Biochemist: What strikes me about this target, a HEAT repeat protein from Eikenella, is the lone tryptophan in its binding site, next to a threonine near the chain's end. The rest is a mix of greasy patches and acidic side chains. Here are the two sequences.
Target: MNNNELIEQIKNPQTPLRDKIPMILDLAEQRNREIYPLILAALNSAEYAKVRGTLIYALANYPAKPLFEKAIGWLIDGNFEMAHEAAGILDKIEKIEGVRAEKAYAALTAALNNPANETWRVELLGEVLGMFE
Starting binder, a 64-residue minibinder: MSATERLRNRREELFQSLEQSLERLEQEFAGFVSNGTLTEADAEAIARYMEEIAEAMEDLKEAL

This is the structural model for those sequences.
Amino acid sequence: MNNNELIEQIKNPQTPLRDKIPMILDLAEQRNREIYPLILAALNSAEYAKVRGTLIYALANYPAKPLFEKAIGWLIDGNFEMAHEAAGILDKIEKIEGVRAEKAYAALTAALNNPANETWRVELLGEVLGMFE
Amino acid sequence: MSATERLRNRREELFQSLEQSLERLEQEFAGFVSNGTLTEADAEAIARYMEEIAEAMEDLKEAL
Repeated sequence: MNNNELIEQIKNPQTPLRDKIPMILDLAEQRNREIYPLILAALNSAEYAKVRGTLIYALANYPAKPLFEKAIGWLIDGNFEMAHEAAGILDKIEKIEGVRAEKAYAALTAALNNPANETWRVELLGEVLGMFE
Repeated sequence: MSATERLRNRREELFQSLEQSLERLEQEFAGFVSNGTLTEADAEAIARYMEEIAEAMEDLKEAL
């Protein structure tokens, strides 16, 4: 099945989710340009609600810097898998523009103060904040 | 190796990390008991960590 056929299957509402996931992963490993915006849209959809960590894992095949602000959000608000995949994306970014870095540092610092944070999230936020130092 | 196999290996890494956290908490509990220093607050903190780990494990299983 060629990439255009894979894209058509992924867009088809009748295709079972369990069949779509391997297709998405294969396309993402190739850095396919058409699946990238579809993965971003899927992260906000009810259809993919239980596999958002898998979608972020797929996005890790792409350049990390354009994903910087999204990954900060997933680290702060995502479940365990989402947050850990997001931290992996952030770890790949060697240098970020000063304004973007300052905004992220403020958001991460504020997030650490949330008393509802899971213990694993506090530890992970601390590790990521260490990358800014 | 296929993309699906790579994802499964990644999830196994995360799952093993959670299992190691559980083993560490169990060892910390045993240490507190051995030293006679276990407080009610320590026991509650350990139980909370265990619940968080169990929830993360369930989330990983549901993603499969």
The tryptophan is W120 and its neighbour is T119. Binder helix 1 runs past target residues P22 to E29, T54, Y57 and F80 to E85, while helix 2 reaches E118 and T119. How firmly can we speak about changes here?

Structural biologist: Only as firmly as a model allows. The structures and effects we discuss are computed, plausible but never checked by experiment.

Biochemist: Then start with L18, in the middle of helix 1, where it packs against the target's F80. What would you expect if L18→Y were applied to the binder and then tested against the target?

Structural biologist: Expect weaker binding, probably, so the starting design remains the incumbent. Y18 still packs on F80 and adds H84 and W120, with a hydrogen bond to H84. Those extra contacts don't pay in the prediction, perhaps because a larger, more polar side chain suits this greasy spot less well than leucine.

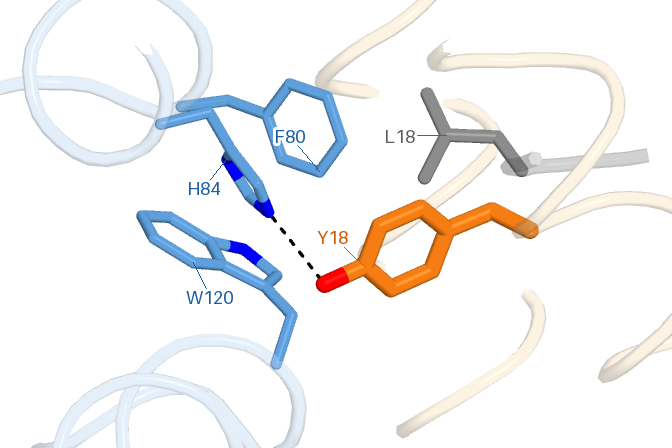
L18→Y in close-up, with the old side chain in gray, the new one in orange and the target's F80, H84 and W120 in blue. These views use one predicted model apiece and draw its polar contacts as dashes; the text counts only contacts that most of the models share.

Biochemist: Next, a triple mutant: L7→P, L18→F and L60→F. In the incumbent, L7 packs on L25, T54 and Y57 from early in helix 1, L18 covers F80, and L60, near the end of helix 2, touches F80 and E81. What is the expected affinity change?

Structural biologist: A large decrease, and the incumbent stands. The model finds no reliable placement for this mutant, so there are no new contacts to read. Proline tends to break helices, which makes L7→P a natural suspect, but the three mutations aren't separated.

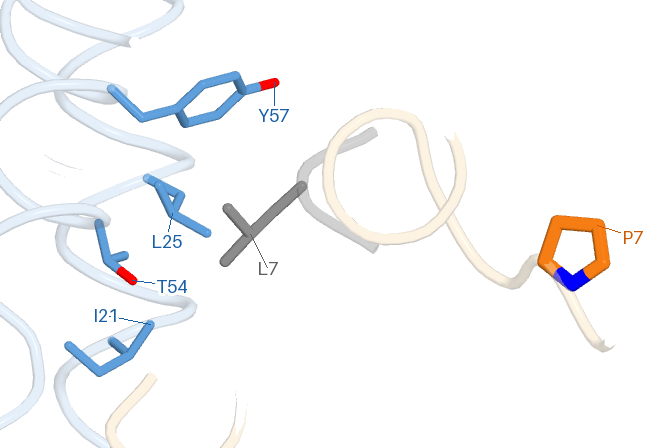
L7→P laid onto the earlier design's pose, with the target's I21, L25, T54 and Y57.

Biochemist: A3 sits at the start of helix 1, packed on L25 and E29. Does A3→R tend to improve or spoil binding to the target?

Structural biologist: It tends to spoil it, badly, according to the model, and the mutant is dropped. Its pose can't be trusted either. Arginine's charge should suit nearby E29, so my inference is that its size is the trouble where alanine fitted.

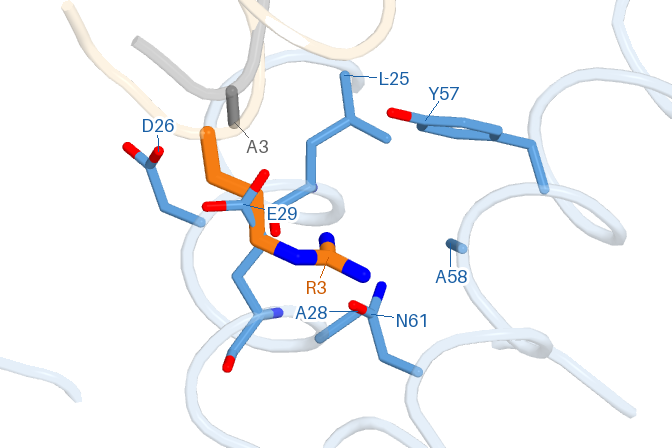
A3→R laid onto the earlier design's pose, near target residues L25, D26, E29 and Y57.

Biochemist: At the other end of the chain, A63 lies in the tail after helix 2 and only grazes K50 and E81. What would you expect from A63→L?

Structural biologist: Expect roughly unchanged binding, so the incumbent is kept. L63 now packs on V51, and Y49 of the binder picks up W120. The added greasy contact seems to be worth little at this edge of the interface.

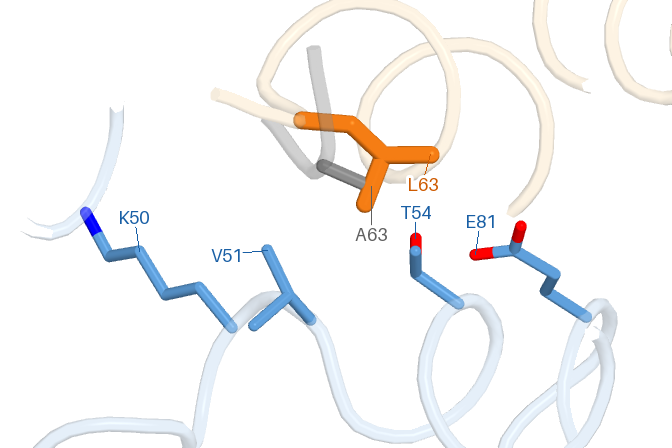
A63→L in close-up, with the target's K50, V51, T54 and E81.

Biochemist: Another triple mutant: R10→E, L14→Y and Y49→K. R10, in helix 1, packs on Y57 and forms a salt bridge with E85. L14, one turn further on, packs on F80 and H84, and Y49 in helix 2 rests on T119. What is the expected affinity change?

Structural biologist: A steep decrease, so nothing carries forward. The predicted pose is too uncertain to give contacts. R10→E would set a negative charge against the target's E85, a likely source of repulsion, though the mutant can't show how much each mutation contributes.

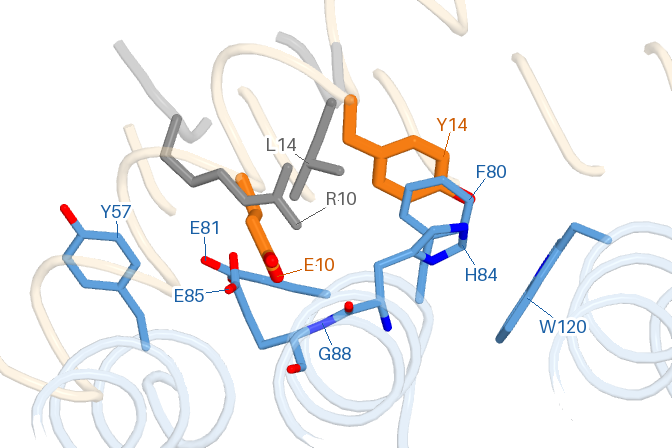
R10→E and L14→Y laid onto the earlier design's pose, near the target's Y57, F80, H84 and E85.

Biochemist: Back to L7, with its contacts to L25, T54 and Y57. Does the milder L7→V improve or spoil binding?

Structural biologist: It seems to do neither in the prediction, and the incumbent keeps its leucine. V7 still packs on L25 and Y57 but loses T54, while the binder's R11 gains packing on E81. A slightly smaller greasy side chain appears to be tolerated here.

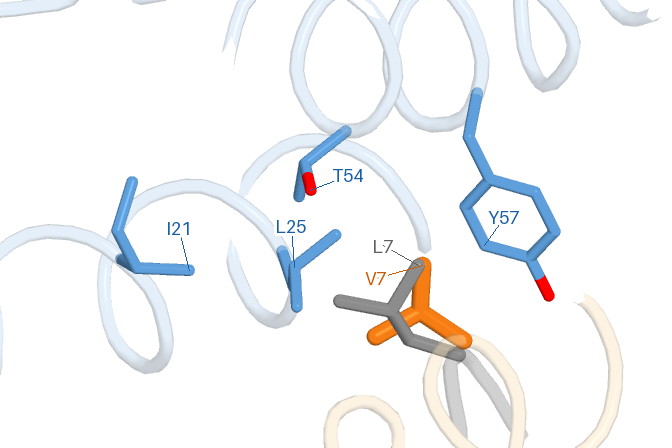
L7→V in close-up, with the target's I21, L25, T54 and Y57.

Biochemist: And A3 again, this time with a modest change, A3→T, at the spot beside L25 and E29?

Structural biologist: Expect weaker binding, likely, though without the collapse predicted for arginine. The incumbent stays. T3 keeps both contacts and adds D26, including a hydrogen bond, so the contact list doesn't explain the loss. With arginine also disfavored, a preference for a very small side chain is a fair inference.

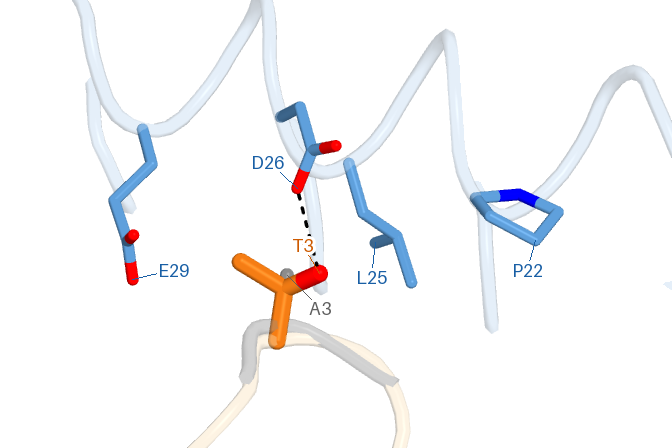
A3→T in close-up, with the target's P22, L25, D26 and E29.

Biochemist: G31 lies late in helix 1 and has no steady contact with the target. What is the expected affinity change for G31→S?

Structural biologist: An increase, so this mutant becomes the new incumbent. S31 doesn't steadily touch the target either, so the benefit is probably indirect. Glycine is unusually flexible, and serine may help the binder hold its helix.

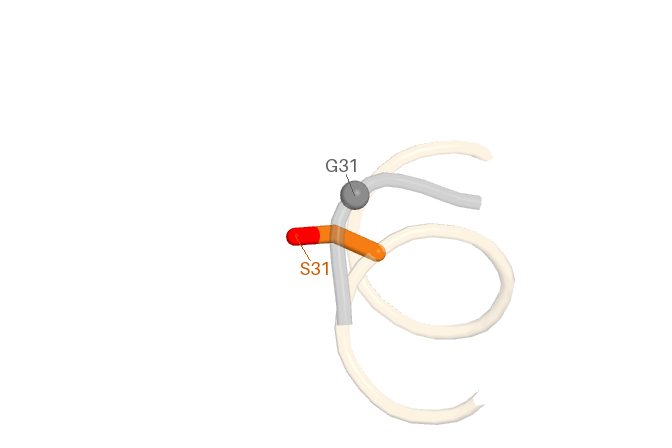
G31→S in close-up, with no target residue near enough to be drawn.

Biochemist: On that background, consider E52→H, A56→M and D59→Y together, all in helix 2. E52 packs on E118 and T119 and hydrogen-bonds to T119's side chain and backbone. A56 packs on F80, and D59 just brushes N79. Would this set improve or spoil binding?

Structural biologist: It is predicted to spoil it severely, and the G31→S design remains the incumbent. No dependable pose emerges. The set replaces a hydrogen-bonding acid and enlarges a small contact residue, but which mutation does the harm can't be told from this mutant.

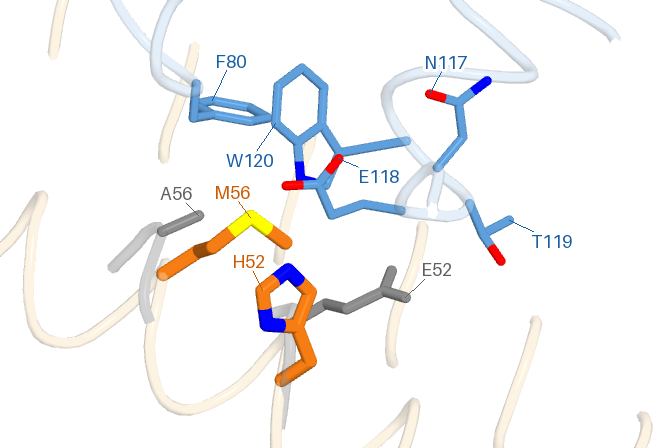
E52→H and A56→M in close-up, with the target's F80, E118, T119 and W120.

Biochemist: Then take E52 alone, with its packing on E118 and T119 and its hydrogen bonds to T119. What would you expect from E52→T?

Structural biologist: Expect much weaker binding, so the glutamate stays. T52 still packs on E118, but every listed contact with T119 is gone. The shorter side chain probably can't replace what glutamate does there.

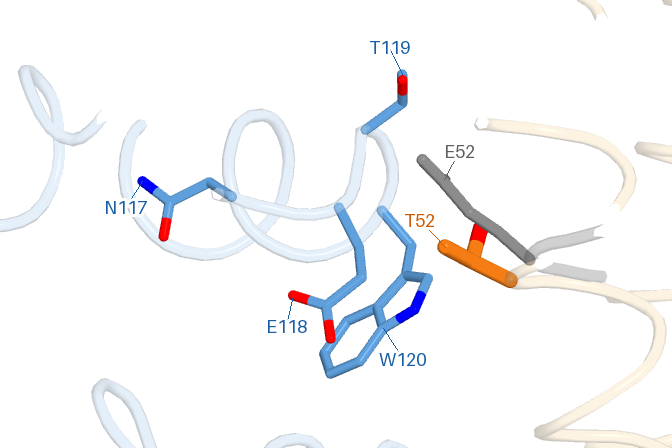
E52→T in close-up, with the target's N117, E118, T119 and W120.

Biochemist: Now three mutations in helix 1: T4→V, L7→A and R11→Q. T4 only skims P22 and L25, L7 packs on L25, T54 and Y57, and R11 hydrogen-bonds to T54 and forms a salt bridge with E81. What is the expected affinity change?

Structural biologist: An increase, and the triple mutant takes over as the incumbent. V4 packs on P22, A7 keeps L25 and Y57, and Q11 hydrogen-bonds to both T54 and E81. One possible reading is that Q11's polar side chain makes up for the lost salt bridge, but the gain belongs to the set until something separates it.

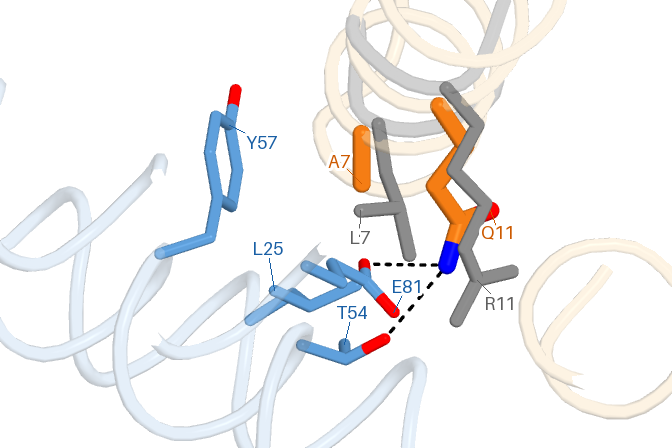
L7→A and R11→Q in close-up, with the target's L25, T54, Y57 and E81.

Biochemist: V4 now packs on P22. Does extending it, V4→I, help or hurt?

Structural biologist: Neither, as far as the model can tell, so valine is retained. I4 makes the same contact with P22, and the extra carbon seems to add nothing useful.

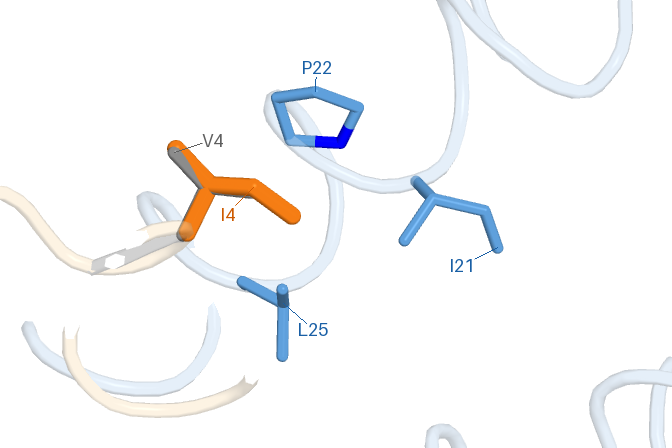
V4→I in close-up, with the target's I21, P22 and L25.

Biochemist: Return to E52, which still holds T119 by hydrogen bonds and packs on E118. What would you expect if it became methionine, E52→M?

Structural biologist: Expect far weaker binding, and the incumbent is unchanged. M52 packs on E118 but loses T119, just as threonine did. Methionine is long but can't supply glutamate's charged, hydrogen-bonding group, so length alone is probably not enough.

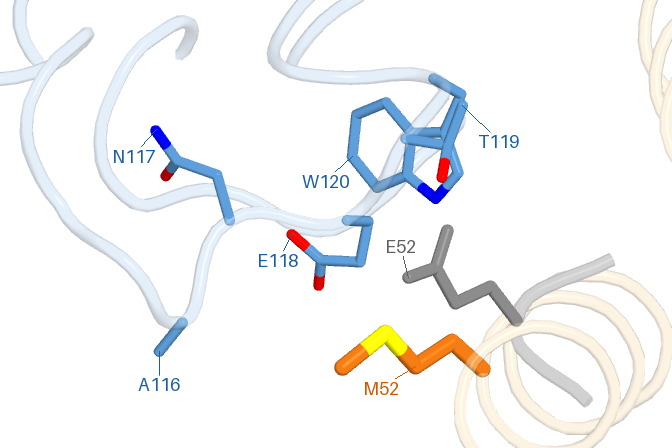
E52→M in close-up, with the target's N117, E118, T119 and W120.

Biochemist: What is the expected affinity change for V4→T, which restores the original residue where V4 packs on P22?

Structural biologist: None to speak of, so the incumbent keeps V4. T4 goes back to skimming P22 and L25. This suggests that T4→V contributed little to the triple mutant's predicted gain, leaving L7→A and R11→Q, alone or together, as the likelier source.

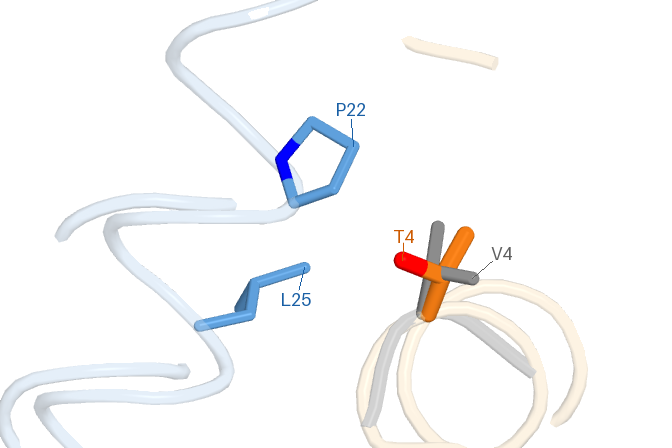
V4→T in close-up, with the target's P22 and L25.

Biochemist: R10 still packs on Y57 and pairs with E85. Would R10→Q, polar but uncharged, improve or spoil binding?

Structural biologist: It is predicted to spoil it, and by a wide margin, so arginine stays. The model offers no trustworthy pose for Q10. Glutamine has no positive charge to pair with E85, which is the likeliest reason.

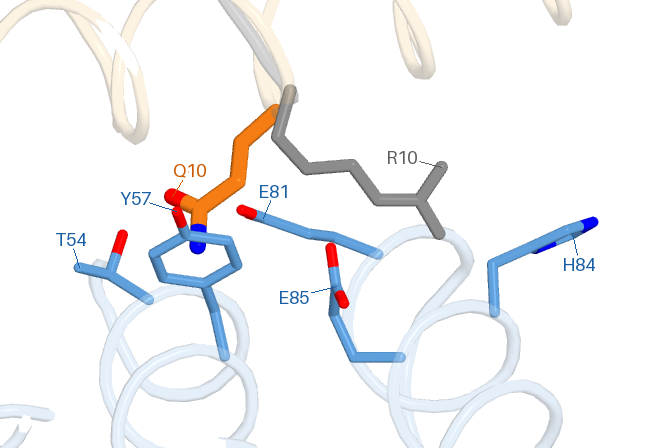
R10→Q laid onto the earlier design's pose, near the target's Y57, E81, H84 and E85.

Biochemist: Y49 in helix 2 packs on T119. What would you expect from Y49→T?

Structural biologist: Expect roughly unchanged binding, with the incumbent kept. T49 hydrogen-bonds to T119, while the neighbouring E52 loses its packing on that residue. The aromatic ring seems dispensable, perhaps because the two changes offset each other.

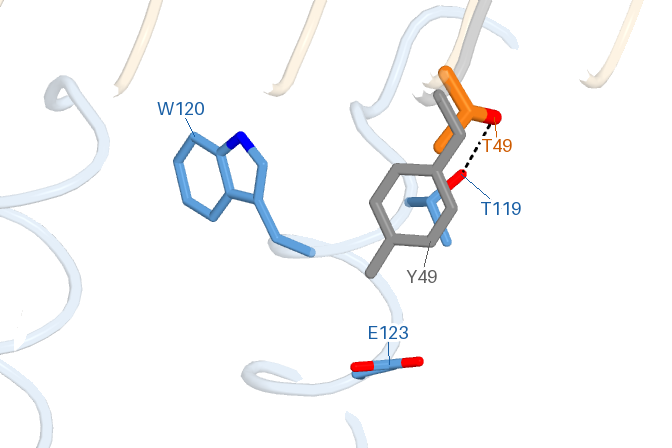
Y49→T in close-up, with the target's T119, W120 and E123.

Biochemist: One more combination: A3→H, V4→F and E52→H. A3 now packs on L25, D26 and E29, V4 on P22, and E52 holds T119 and packs on E118. What is the expected affinity change?

Structural biologist: A large decrease, so the incumbent survives. The pose is again unreliable. Larger side chains at A3 and the loss of E52 each look costly in other mutants, which fits this result, but the blame can't be divided here.

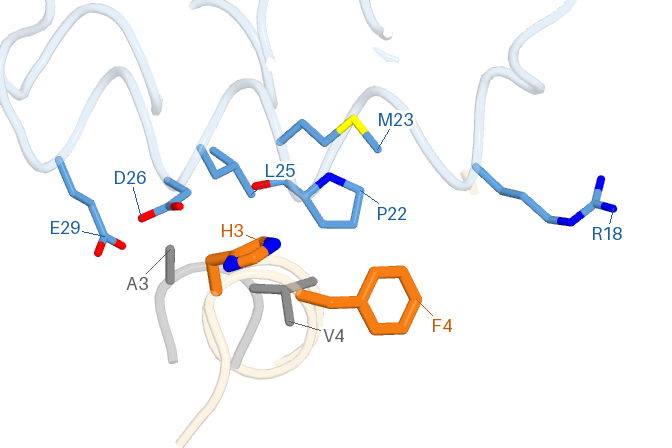
A3→H and V4→F in close-up, with the target's P22, L25, D26 and E29.

Biochemist: Y49 once more, still packed on T119. Does Y49→E improve or spoil binding?

Structural biologist: It tends to improve it, by prediction, and the mutant becomes the new incumbent. E49 also packs on T119, and E52 again loses its packing there. The contacts don't explain the gain: threonine was polar too, and caused the same loss at E52, yet came out neutral.

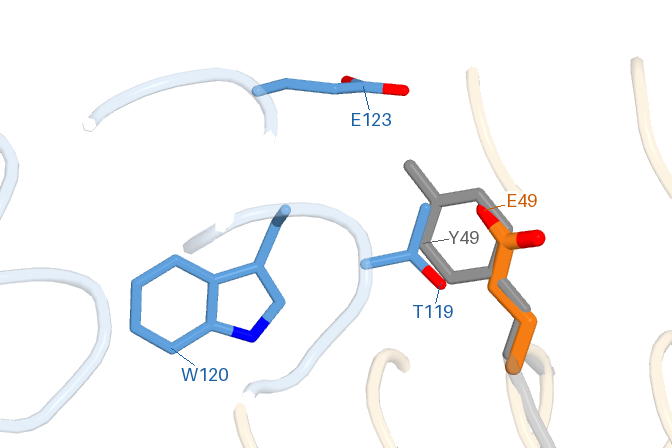
Y49→E in close-up, with the target's T119, W120 and E123.

Biochemist: A41, in helix 2, has no steady contact with the target. What would you expect from A41→E?

Structural biologist: Expect roughly unchanged binding, so the incumbent keeps alanine. E41 doesn't steadily reach the target either, which fits the flat result.

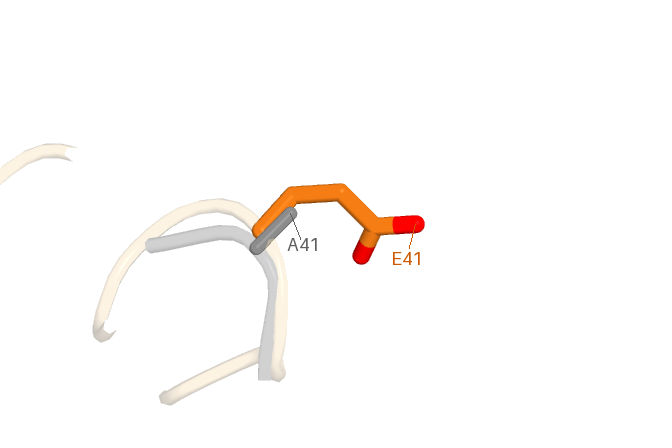
A41→E in close-up, with no target residue near enough to be drawn.

Biochemist: So which design stands as the best overall?

Structural biologist: The Y49→E mutant, which also carries G31→S, T4→V, L7→A and R11→Q. It is predicted to bind far better than the starting design, with a confidently modelled interface.
Best design: MSAVERARNRQEELFQSLEQSLERLEQEFASFVSNGTLTEADAEAIAREMEEIAEAMEDLKEAL

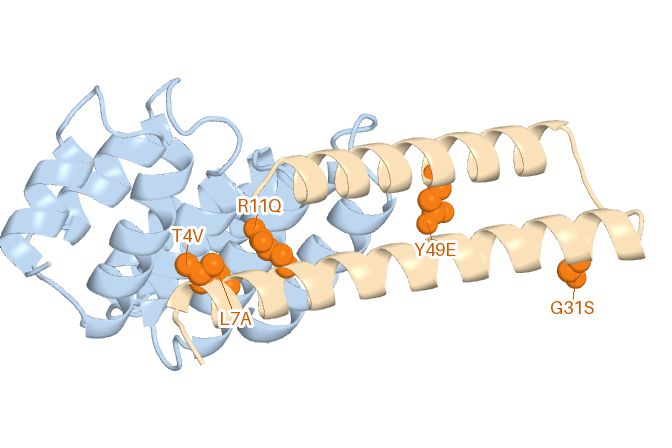
The whole final complex, with the target in pale blue, the binder in pale orange and the side chains that differ from the start as orange spheres.

Biochemist: What, then, does this target want from a binder?

Structural biologist: The predictions favor two firm polar anchors. On helix 1, position 10 wants arginine, to pack on Y57 and pair with E85; losing its positive charge is expected to be very costly. On helix 2, position 52 wants glutamate, to hold T119. Neither threonine nor methionine replaces it, even though both still pack on E118.

Between them runs a greasy strip. Position 18 favors leucine against F80, and tyrosine there is predicted to be worse despite its extra contacts. L14, A56 and L60 also line this strip, but they changed only in combinations that failed, so their individual needs remain open. R6, which pairs with E29, was never varied.

Near the start of helix 1, position 3 wants alanine, since both threonine and arginine look worse. Position 7 accepts leucine or valine about equally, and alanine appears in the best design, though its own share of that gain is unproven. The same doubt covers glutamine at position 11. Position 4 is forgiving among threonine, valine and isoleucine.

Position 49 tolerates tyrosine or threonine and favors glutamate, for reasons the contacts don't reveal. Away from the interface, serine at position 31 is favored, a reminder that a helpful mutation needn't touch the target.

What to avoid, then, is bulk at position 3, loss of charge at position 10 and any of the tested replacements for E52. Nor should a longer contact list be taken as a promise of tighter binding: L18→Y, A3→T and A63→L all gain contacts, and none is predicted to help.